# Side-chain swaps in a minibinder for a MarR family regulator

The target was a DNA-binding MarR family transcriptional regulator from Actinomycetes, possibly represented by a single domain.

Target sequence: MPDKSSAPRVPSRTEITEIVGFLPLIAAFFDKARADMPADHEETFVGRGLTSRHGAVCVQLVPDQSLSVGELAARMGLALSTVSELVGDLDRAEWVSRTPDPANRRRTLVRLRPEKRDHMETFVARRAEPLLNALATLTPTQRDGFAAGLRAWAHEIRTWRT

Starting minibinder, 71 residues: DPDWLRELAEALVEFFGEYADIAHETGSPRLKETAFDMMLIMAVFFEELGERGDPEETERLQRELYRRVLR

Co-folded model of the target and the binder:
Amino acid sequence: MPDKSSAPRVPSRTEITEIVGFLPLIAAFFDKARADMPADHEETFVGRGLTSRHGAVCVQLVPDQSLSVGELAARMGLALSTVSELVGDLDRAEWVSRTPDPANRRRTLVRLRPEKRDHMETFVARRAEPLLNALATLTPTQRDGFAAGLRAWAHEIRTWRT
Amino acid sequence: DPDWLRELAEALVEFFGEYADIAHETGSPRLKETAFDMMLIMAVFFEELGERGDPEETERLQRELYRRVLR
């Protein structure tokens, strides 16, 4: 029984509605993840005036590494003075520590404080795990299809808004 | 396998980057917070890609996305 002697079938209204119905789930996921904070987040982060830019600094330090202020600024695409201020705020709020680089005393090395590591790891994992777990169930061909779909959709969005 | 991981990371950066551009253009705090969460998801991919692939290319992708999200 040949399944490909004709043009690809047009999806039914039900099939189209089912596919696009998953899009609100993605939005709801991000809304829920935003509300899903570690118990002490208000006292230790938000209540100390820390923002998402401060969080972006901390995220880069999760792999138990130290980075200079210059390296952080380069990664974040922000001015050195801006990142220096973020790091100072984080140090005062006890999220990071600063030490002079032994090889270059003009450089400041920044490291996440060990007691904040579990907080940050949980924060990142809660947001990343659904996508990572989904990808783990896919074959290589399905992963290629997913990537191609994302690129195609990103292209159409870019075209649409210009 | 580094090839599929690199291709997927590039695709995600393109998609999340367009989202971040829209968030910036609209000025919506909600969209900016979502773009930030997308950036957090990508931090896991950048760590893995940097260990298994080309560190210079990983840094390029990271800088591109972070610049679009954190402006």
């Amino acid at each position: 029984m040949p399944d490909k002697s004709s043009a690809p079938r047009v999806p039914s209204r039900t099939e189209i509605t089912e596919i696009v119905g998953f899009l609100p789930l993605i939005a709801a996921f991000f809304d829920k993840a935003r509300a899903d904070m570690p118990a002490d987040h208000e006292e230790t982060f938000v209540g100390r005036g820390l923002t998402s830019r401060h969080g972006a600094v901390c995220v880069q330090l999760v792999p138990d590494q130290s980075l200079s202020v210059g390296e952080l600024a380069a990664r974040m695409g922000l001015a050195l003075s801006t990142v220096s201020e973020l790091v100072g705020d984080l140090d005062r709020a006890e999220w990071v520590s600063r030490t002079p680089d032994p090889a270059n005393r003009r450089r400041t090395l920044v490291r996440l404080r060990p007691e904040k590591r579990d907080h940050m790891e949980t924060f990142v994992a809660r947001r990343a795990e659904p996508l990572l777990n989904a990808l783990a169930t896919l074959t290589p061909t399905q992963r290629d299809g997913f990537a191609a779909g994302l690129r195609a959709w990103a292209h159409e969005i870019r075209t649409w808004r210009t | 396998d580094p090839d599929w991981l690199r291709e997927l990371a590039e695709a995600l950066v393109e998609f999340f980057g367009e989202y971040a551009d829209i968030a910036h253009e609209t000025g919506s705090p909600r969209l900016k917070e979502t773009a930030f969460d997308m950036m957090l998801i990508m931090a896991v991919f950048f760590e893995e890609l940097g260990e298994r692939g080309d560190p210079e290319e990983t840094e390029r992708l990271q800088r591109e996305l972070y610049r679009r999200v954190l402006r």

The site was largely helical. Binder helix 1 lay along target residues L131 to R161, helix 2 crossed F30, A56 and R127, and helix 3 approached Q60, R75 and M76. All structures and binding effects were computed, and none was measured. Each variant added swaps to the incumbent, the best binder so far, and was compared with it.

## 1. L12→Y + M38→P

Predicted binding was weaker, and neither swap was kept. Binder Y12 retained target L131 but lost the leucine's contact with L150. Binder P38 still touched target F30, but proline lacks a backbone amide hydrogen and may have disturbed helix 2, where T34 lost its hydrogen bond to target R34.

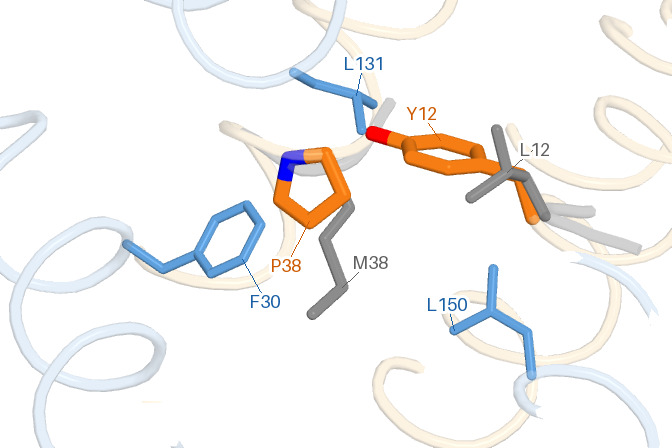
L12→Y and M38→P near target F30, L131 and L150, with old side chains gray, new ones orange and target residues blue. Each close-up shows one of several predicted models, with close polar atoms joined by dashes; a bond that most other predictions lack is treated as absent in the text.

## 2. L8→R + R63→N

The predicted effect was strongly negative, and the pair was discarded. No reliable complex emerged, so the new contacts are unknown. Binder L8 had rested against target L135 and F146, while binder R63 only grazed A74 and R75. A charge in the hydrophobic position is the likelier cause.

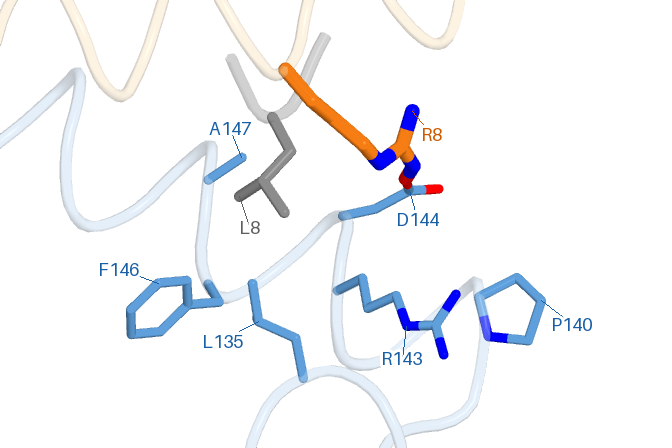
L8→R with target L135, R143, F146 and neighbors.

## 3. M38→Q + A43→V

This variant was predicted to bind more weakly and was dropped. Binder V43 reached target V59, P63 and V124, where alanine had only brushed V59. Binder Q38 stayed against target F30, but nearby T34 again lost its hydrogen bond to target R34. Methionine may suit the aromatic ring better, although valine's lower helix propensity could also have mattered.

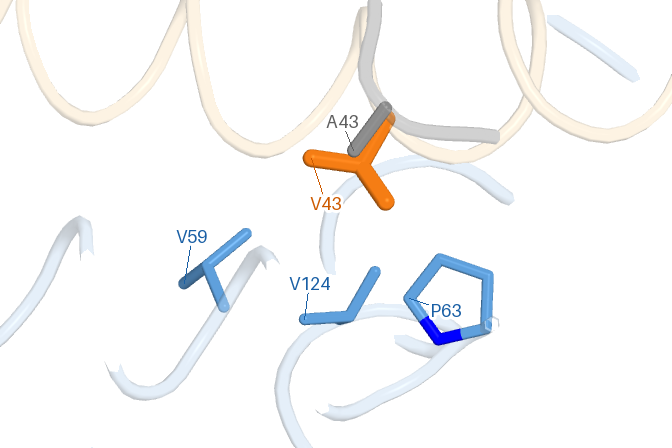
A43→V with target V59, P63 and V124.

## 4. E10→N + L70→I

Predicted binding was essentially unchanged, so the incumbent stayed. Binder N10 gave up a salt bridge to target R151. Binder I70 lay against target S52, R53 and A56, losing M76 and the backbone hydrogen bond to R53. Neither lost polar interaction appeared indispensable.

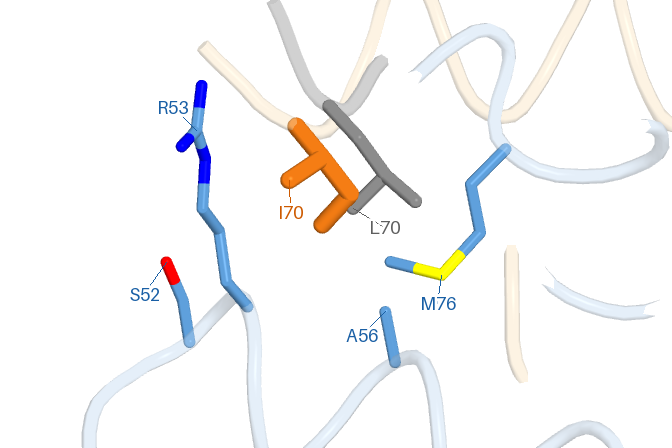
L70→I with target S52, R53, A56 and M76.

## 5. L12→F + E14→Q

The predicted effect was neutral, and the swaps were not adopted. Binder F12 kept target L131 and L150 and added F146, suggesting room for a nonpolar ring. Binder Q14 still touched target R151 without the salt bridge, though binder E7 and E10 still supplied that pairing.

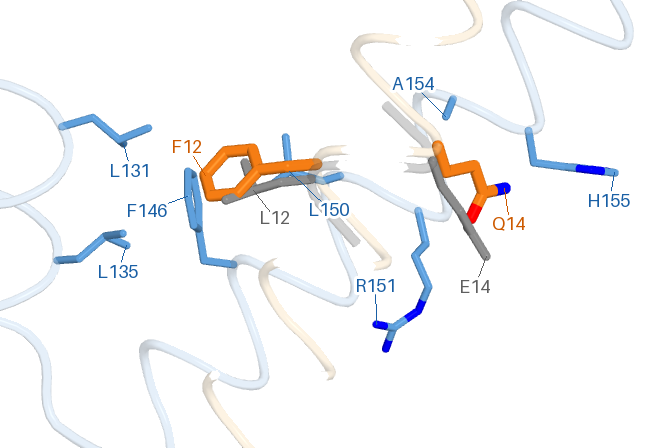
L12→F and E14→Q with target L131, F146, L150, R151 and neighbors.

## 6. E59→L + Y66→I

Predicted binding was stronger, and this variant became the incumbent. Binder E59 had scarcely reached target R75, whereas leucine settled against both A74 and R75. The smaller binder I66 kept target M76 but released Q60 and R75. Added nonpolar contact at 59 or an easier fit at 66 could explain the gain.

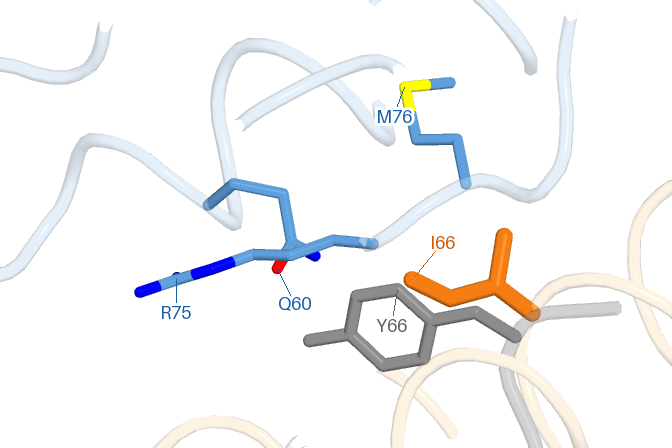
Y66→I with target Q60, R75 and M76.

## 7. F15→L + I66→Y

The pair had a negative predicted effect and was set aside. Binder F15 had spanned target L150, W153, A154 and I157, of which leucine reached only A154. The restored binder Y66 regained target Q60. Underfilling the hydrophobic patch was a plausible cost, but the reversion may have contributed.

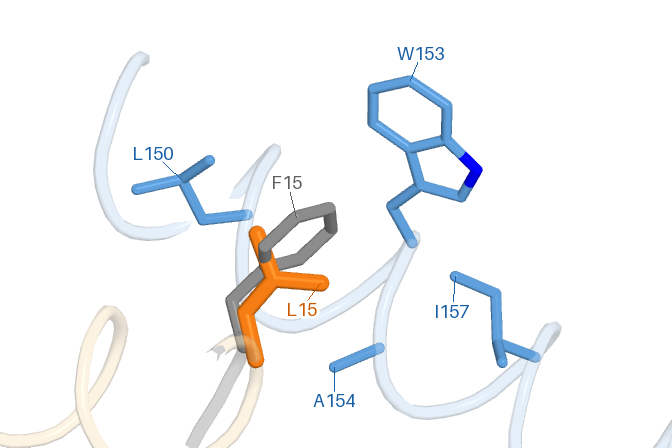
F15→L with target L150, W153, A154 and I157.

## 8. L40→F + L59→Y

The incumbent survived, as this variant was predicted to bind more weakly. Binder F40 added target M120 and V124 to the leucine's V59, F123 and R127. Binder Y59 lost target A74, and binder R63 lost its hydrogen bond to that residue's backbone. Either ring may have been too bulky for its surroundings.

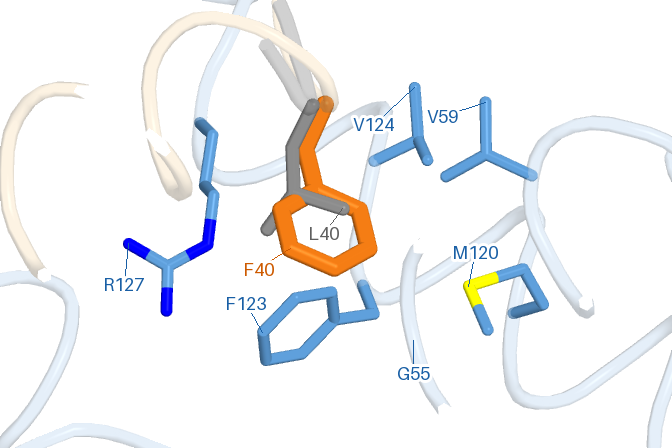
L40→F with target V59, M120, F123, V124, R127 and G55.

## 9. E33→A + I66→N

Predicted binding hardly moved, and neither swap was retained. Binder A33 touched target R34 without the former salt bridge. Binder N66 kept target M76 and formed hydrogen bonds to Q60 and the R75 backbone. This position apparently accepted a neutral polar group, although opposing effects could have canceled.

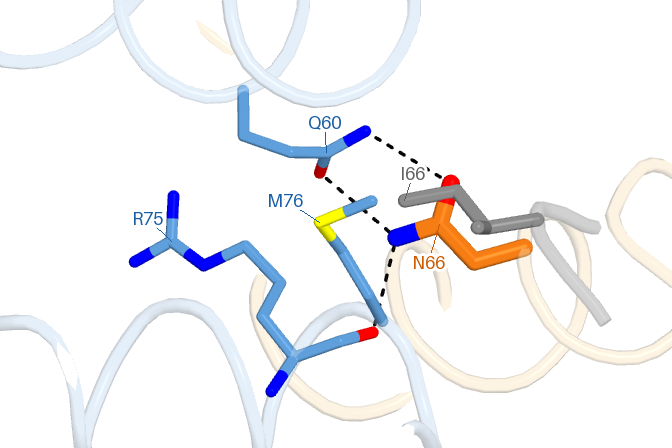
I66→N with target Q60, R75 and M76.

## 10. F15→L + F45→L

Weaker binding was predicted, leaving the incumbent in place. Binder L15 again reached only target A154, while binder L45 kept L132 but lost L131 and L135. Binder L12 also slipped off target L131. Leucine seemed too small to replace these rings, though their separate contributions were unresolved.

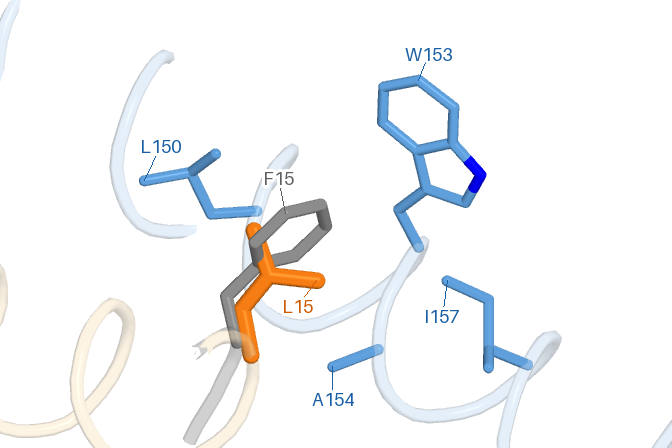
F15→L with target L150, W153, A154 and I157.

## 11. E10→Q + F36→T

The predicted effect was negative, and the variant was rejected. Binder F36 had covered target S52, G55, A56 and V59, whereas threonine touched only S52. Binder Q10 lost the salt bridge to target R151. Since variant 4 had tolerated that loss, removing the ring was probably the greater cost.

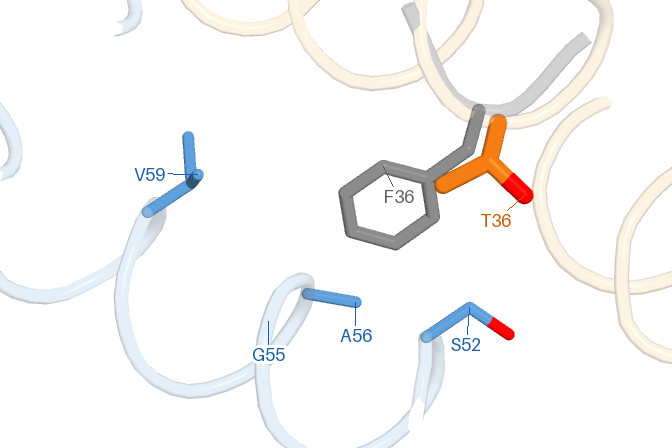
F36→T with target S52, G55, A56 and V59.

## 12. I41→A + E47→A

This pair weakened predicted binding and was not carried forward. Binder A41 still met target R127 and A128 but no longer reached F30, while binder A47 preserved the contact with target P63. The lost hydrophobic reach at 41 offered the clearer explanation, and new salt bridges elsewhere did not compensate.

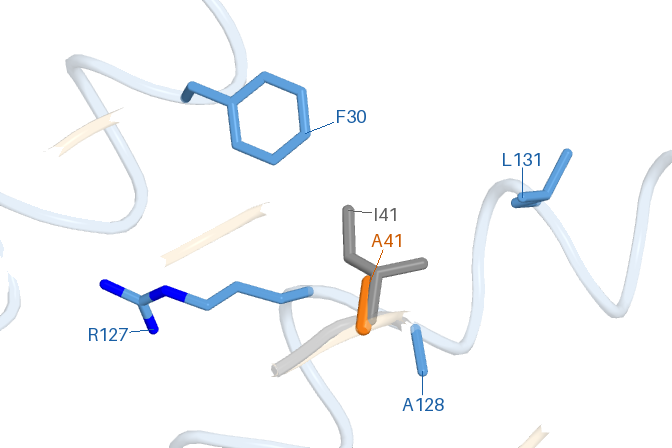
I41→A with target F30, R127, A128 and L131.

## 13. E18→M + I66→E

Predicted binding was much weaker, and both swaps were discarded. The complex could not be modelled with confidence. Binder E18 had touched target A154 and formed salt bridges with R158 and R161, which methionine cannot make. Binder E66 put a charge where isoleucine had met target M76. Either change could have been responsible.

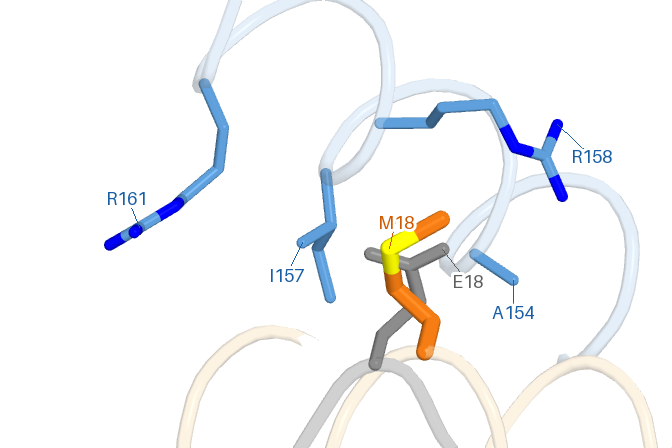
E18→M with target A154, I157, R158 and R161.

## 14. G50→R + I66→M

The predicted effect was positive, and both swaps entered the incumbent. Flexible binder M66 reached target Q60 as well as M76. Binder G50 had made no stable contact, and arginine brought a like charge near target R75, although binder E47 gained a salt bridge to R75. Improved fit at 66 or helix stabilization from replacing glycine may have outweighed the repulsion.

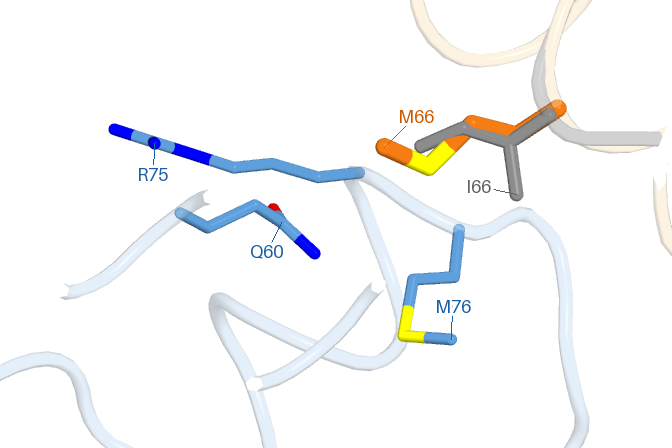
I66→M with target Q60, R75 and M76.

## 15. L40→A + I41→K

This variant was predicted to bind far more weakly and was abandoned. Binder A40 kept target V59 but lost F123 and R127. Binder K41 traded target A128 for F29 and placed a positive charge beside R127, whose salt bridge to binder D37 disappeared. Lost packing and repulsion probably compounded each other.

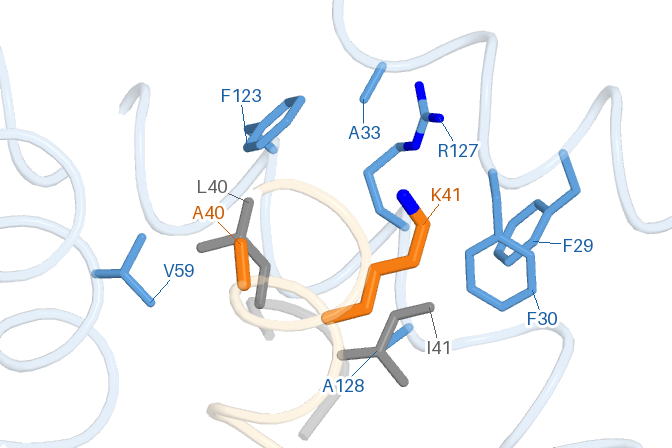
L40→A and I41→K with target F29, F30, V59, F123, R127 and neighbors.

## 16. E25→D + E33→D

Shortening both acids left predicted binding about the same, and the incumbent stood. Binder D25 kept its salt bridge to target R161 with less surface contact. Binder D33 still touched target R34 but lost the salt bridge, which had also seemed dispensable in variant 9.

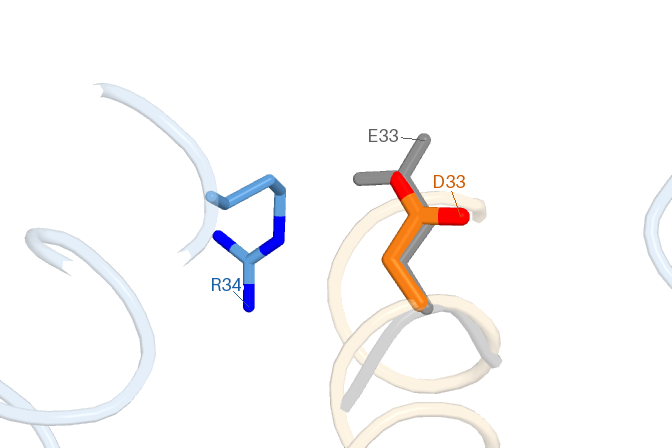
E33→D with target R34.

## 17. E7→R + E18→T

No appreciable change in binding was predicted, and the pair was not adopted. Binder R7 switched the salt bridge from target R151 to D144. Binder T18 replaced salt bridges to target R158 and R161 with a hydrogen bond to R158. An acid at 18 was therefore apparently not essential.

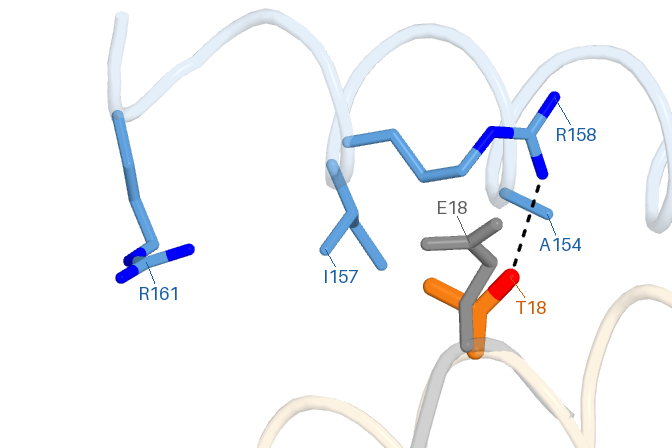
E18→T with target A154, I157, R158 and R161.

## 18. E18→T + L40→V

This variant was predicted to bind more tightly and replaced the incumbent. Binder T18 again donated or accepted a hydrogen bond at target R158, and now touched I157. Binder V40 kept target V59, F123 and R127 and added V124, while binder F36 gained F123. The compact valine may have let helix 2 seat better, but variant 17 also differed at position 7, so its effect was not isolated.

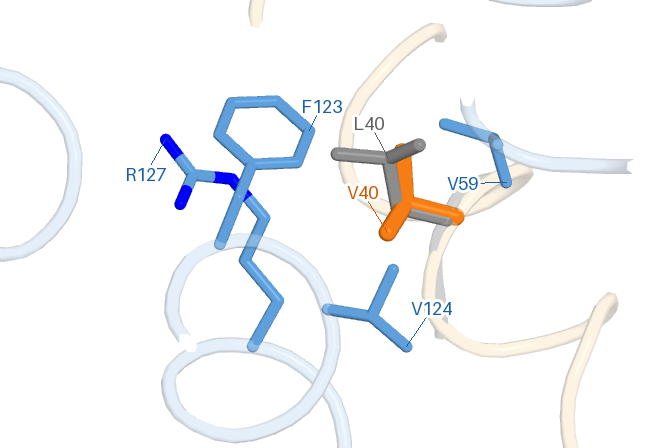
L40→V with target V59, F123, V124 and R127.

## 19. W4→Y + I41→E

The predicted effect was sharply negative, and neither swap was kept. Binder Y4 stayed against target R143 and added a hydrogen bond. Binder E41 retained target F30, R127 and A128 but formed no salt bridge. Burying an uncompensated carboxylate probably cost more than exchanging aromatic rings, consistent with the other replacements at 41.

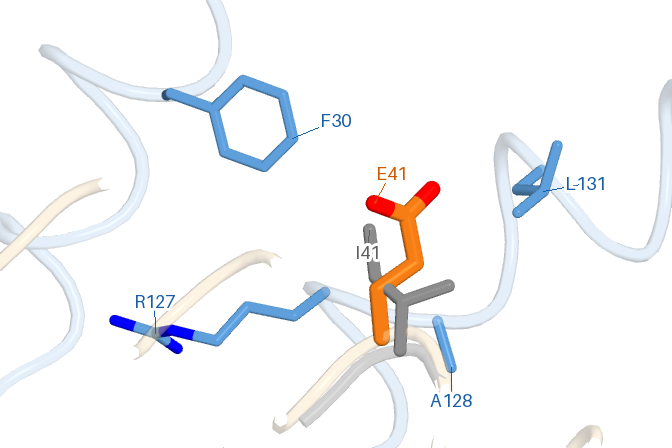
I41→E with target F30, R127, A128 and L131.

## What the predictions favor

The best design was variant 18, carrying E18→T + L40→V + G50→R + E59→L + Y66→M. Its modelled interface was confident, and it was predicted to bind far more tightly than the start.

Final sequence: DPDWLRELAEALVEFFGTYADIAHETGSPRLKETAFDMMVIMAVFFEELRERGDPEETLRLQRELMRRVLR

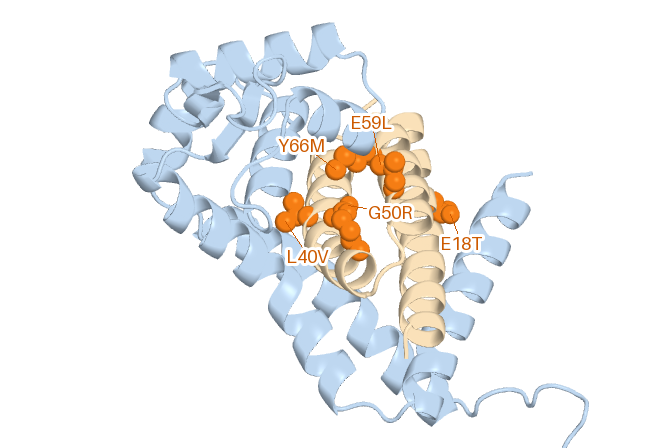
The final complex, with the target pale blue, the binder pale orange and side chains differing from the start as orange spheres.

Because swaps came in pairs, preferences at single positions remain inferences. The predictions favored a hydrophobic core of binder L8 against target L135 and F146, leucine or phenylalanine at 12 against L131 and L150, and binder I41 between F30 and A128. Large rings seemed preferred at binder positions 15, 36 and 45, covering the target patches around W153, A56 and L132. Medium nonpolar side chains suited binder positions 40 (valine), 59 (leucine) and 66 (methionine), although 66 also tolerated asparagine.

Binder D37 paired with target R127 beside this core, whereas the acids at binder positions 7, 10, 14, 18 and 33 appeared replaceable in some combinations. The predictions disfavored variants with charges at binder positions 8 or 41, glutamate at 66, smaller replacements for the core rings, alanine at 40 or 41, rings at both 40 and 59, or proline or glutamine in place of M38.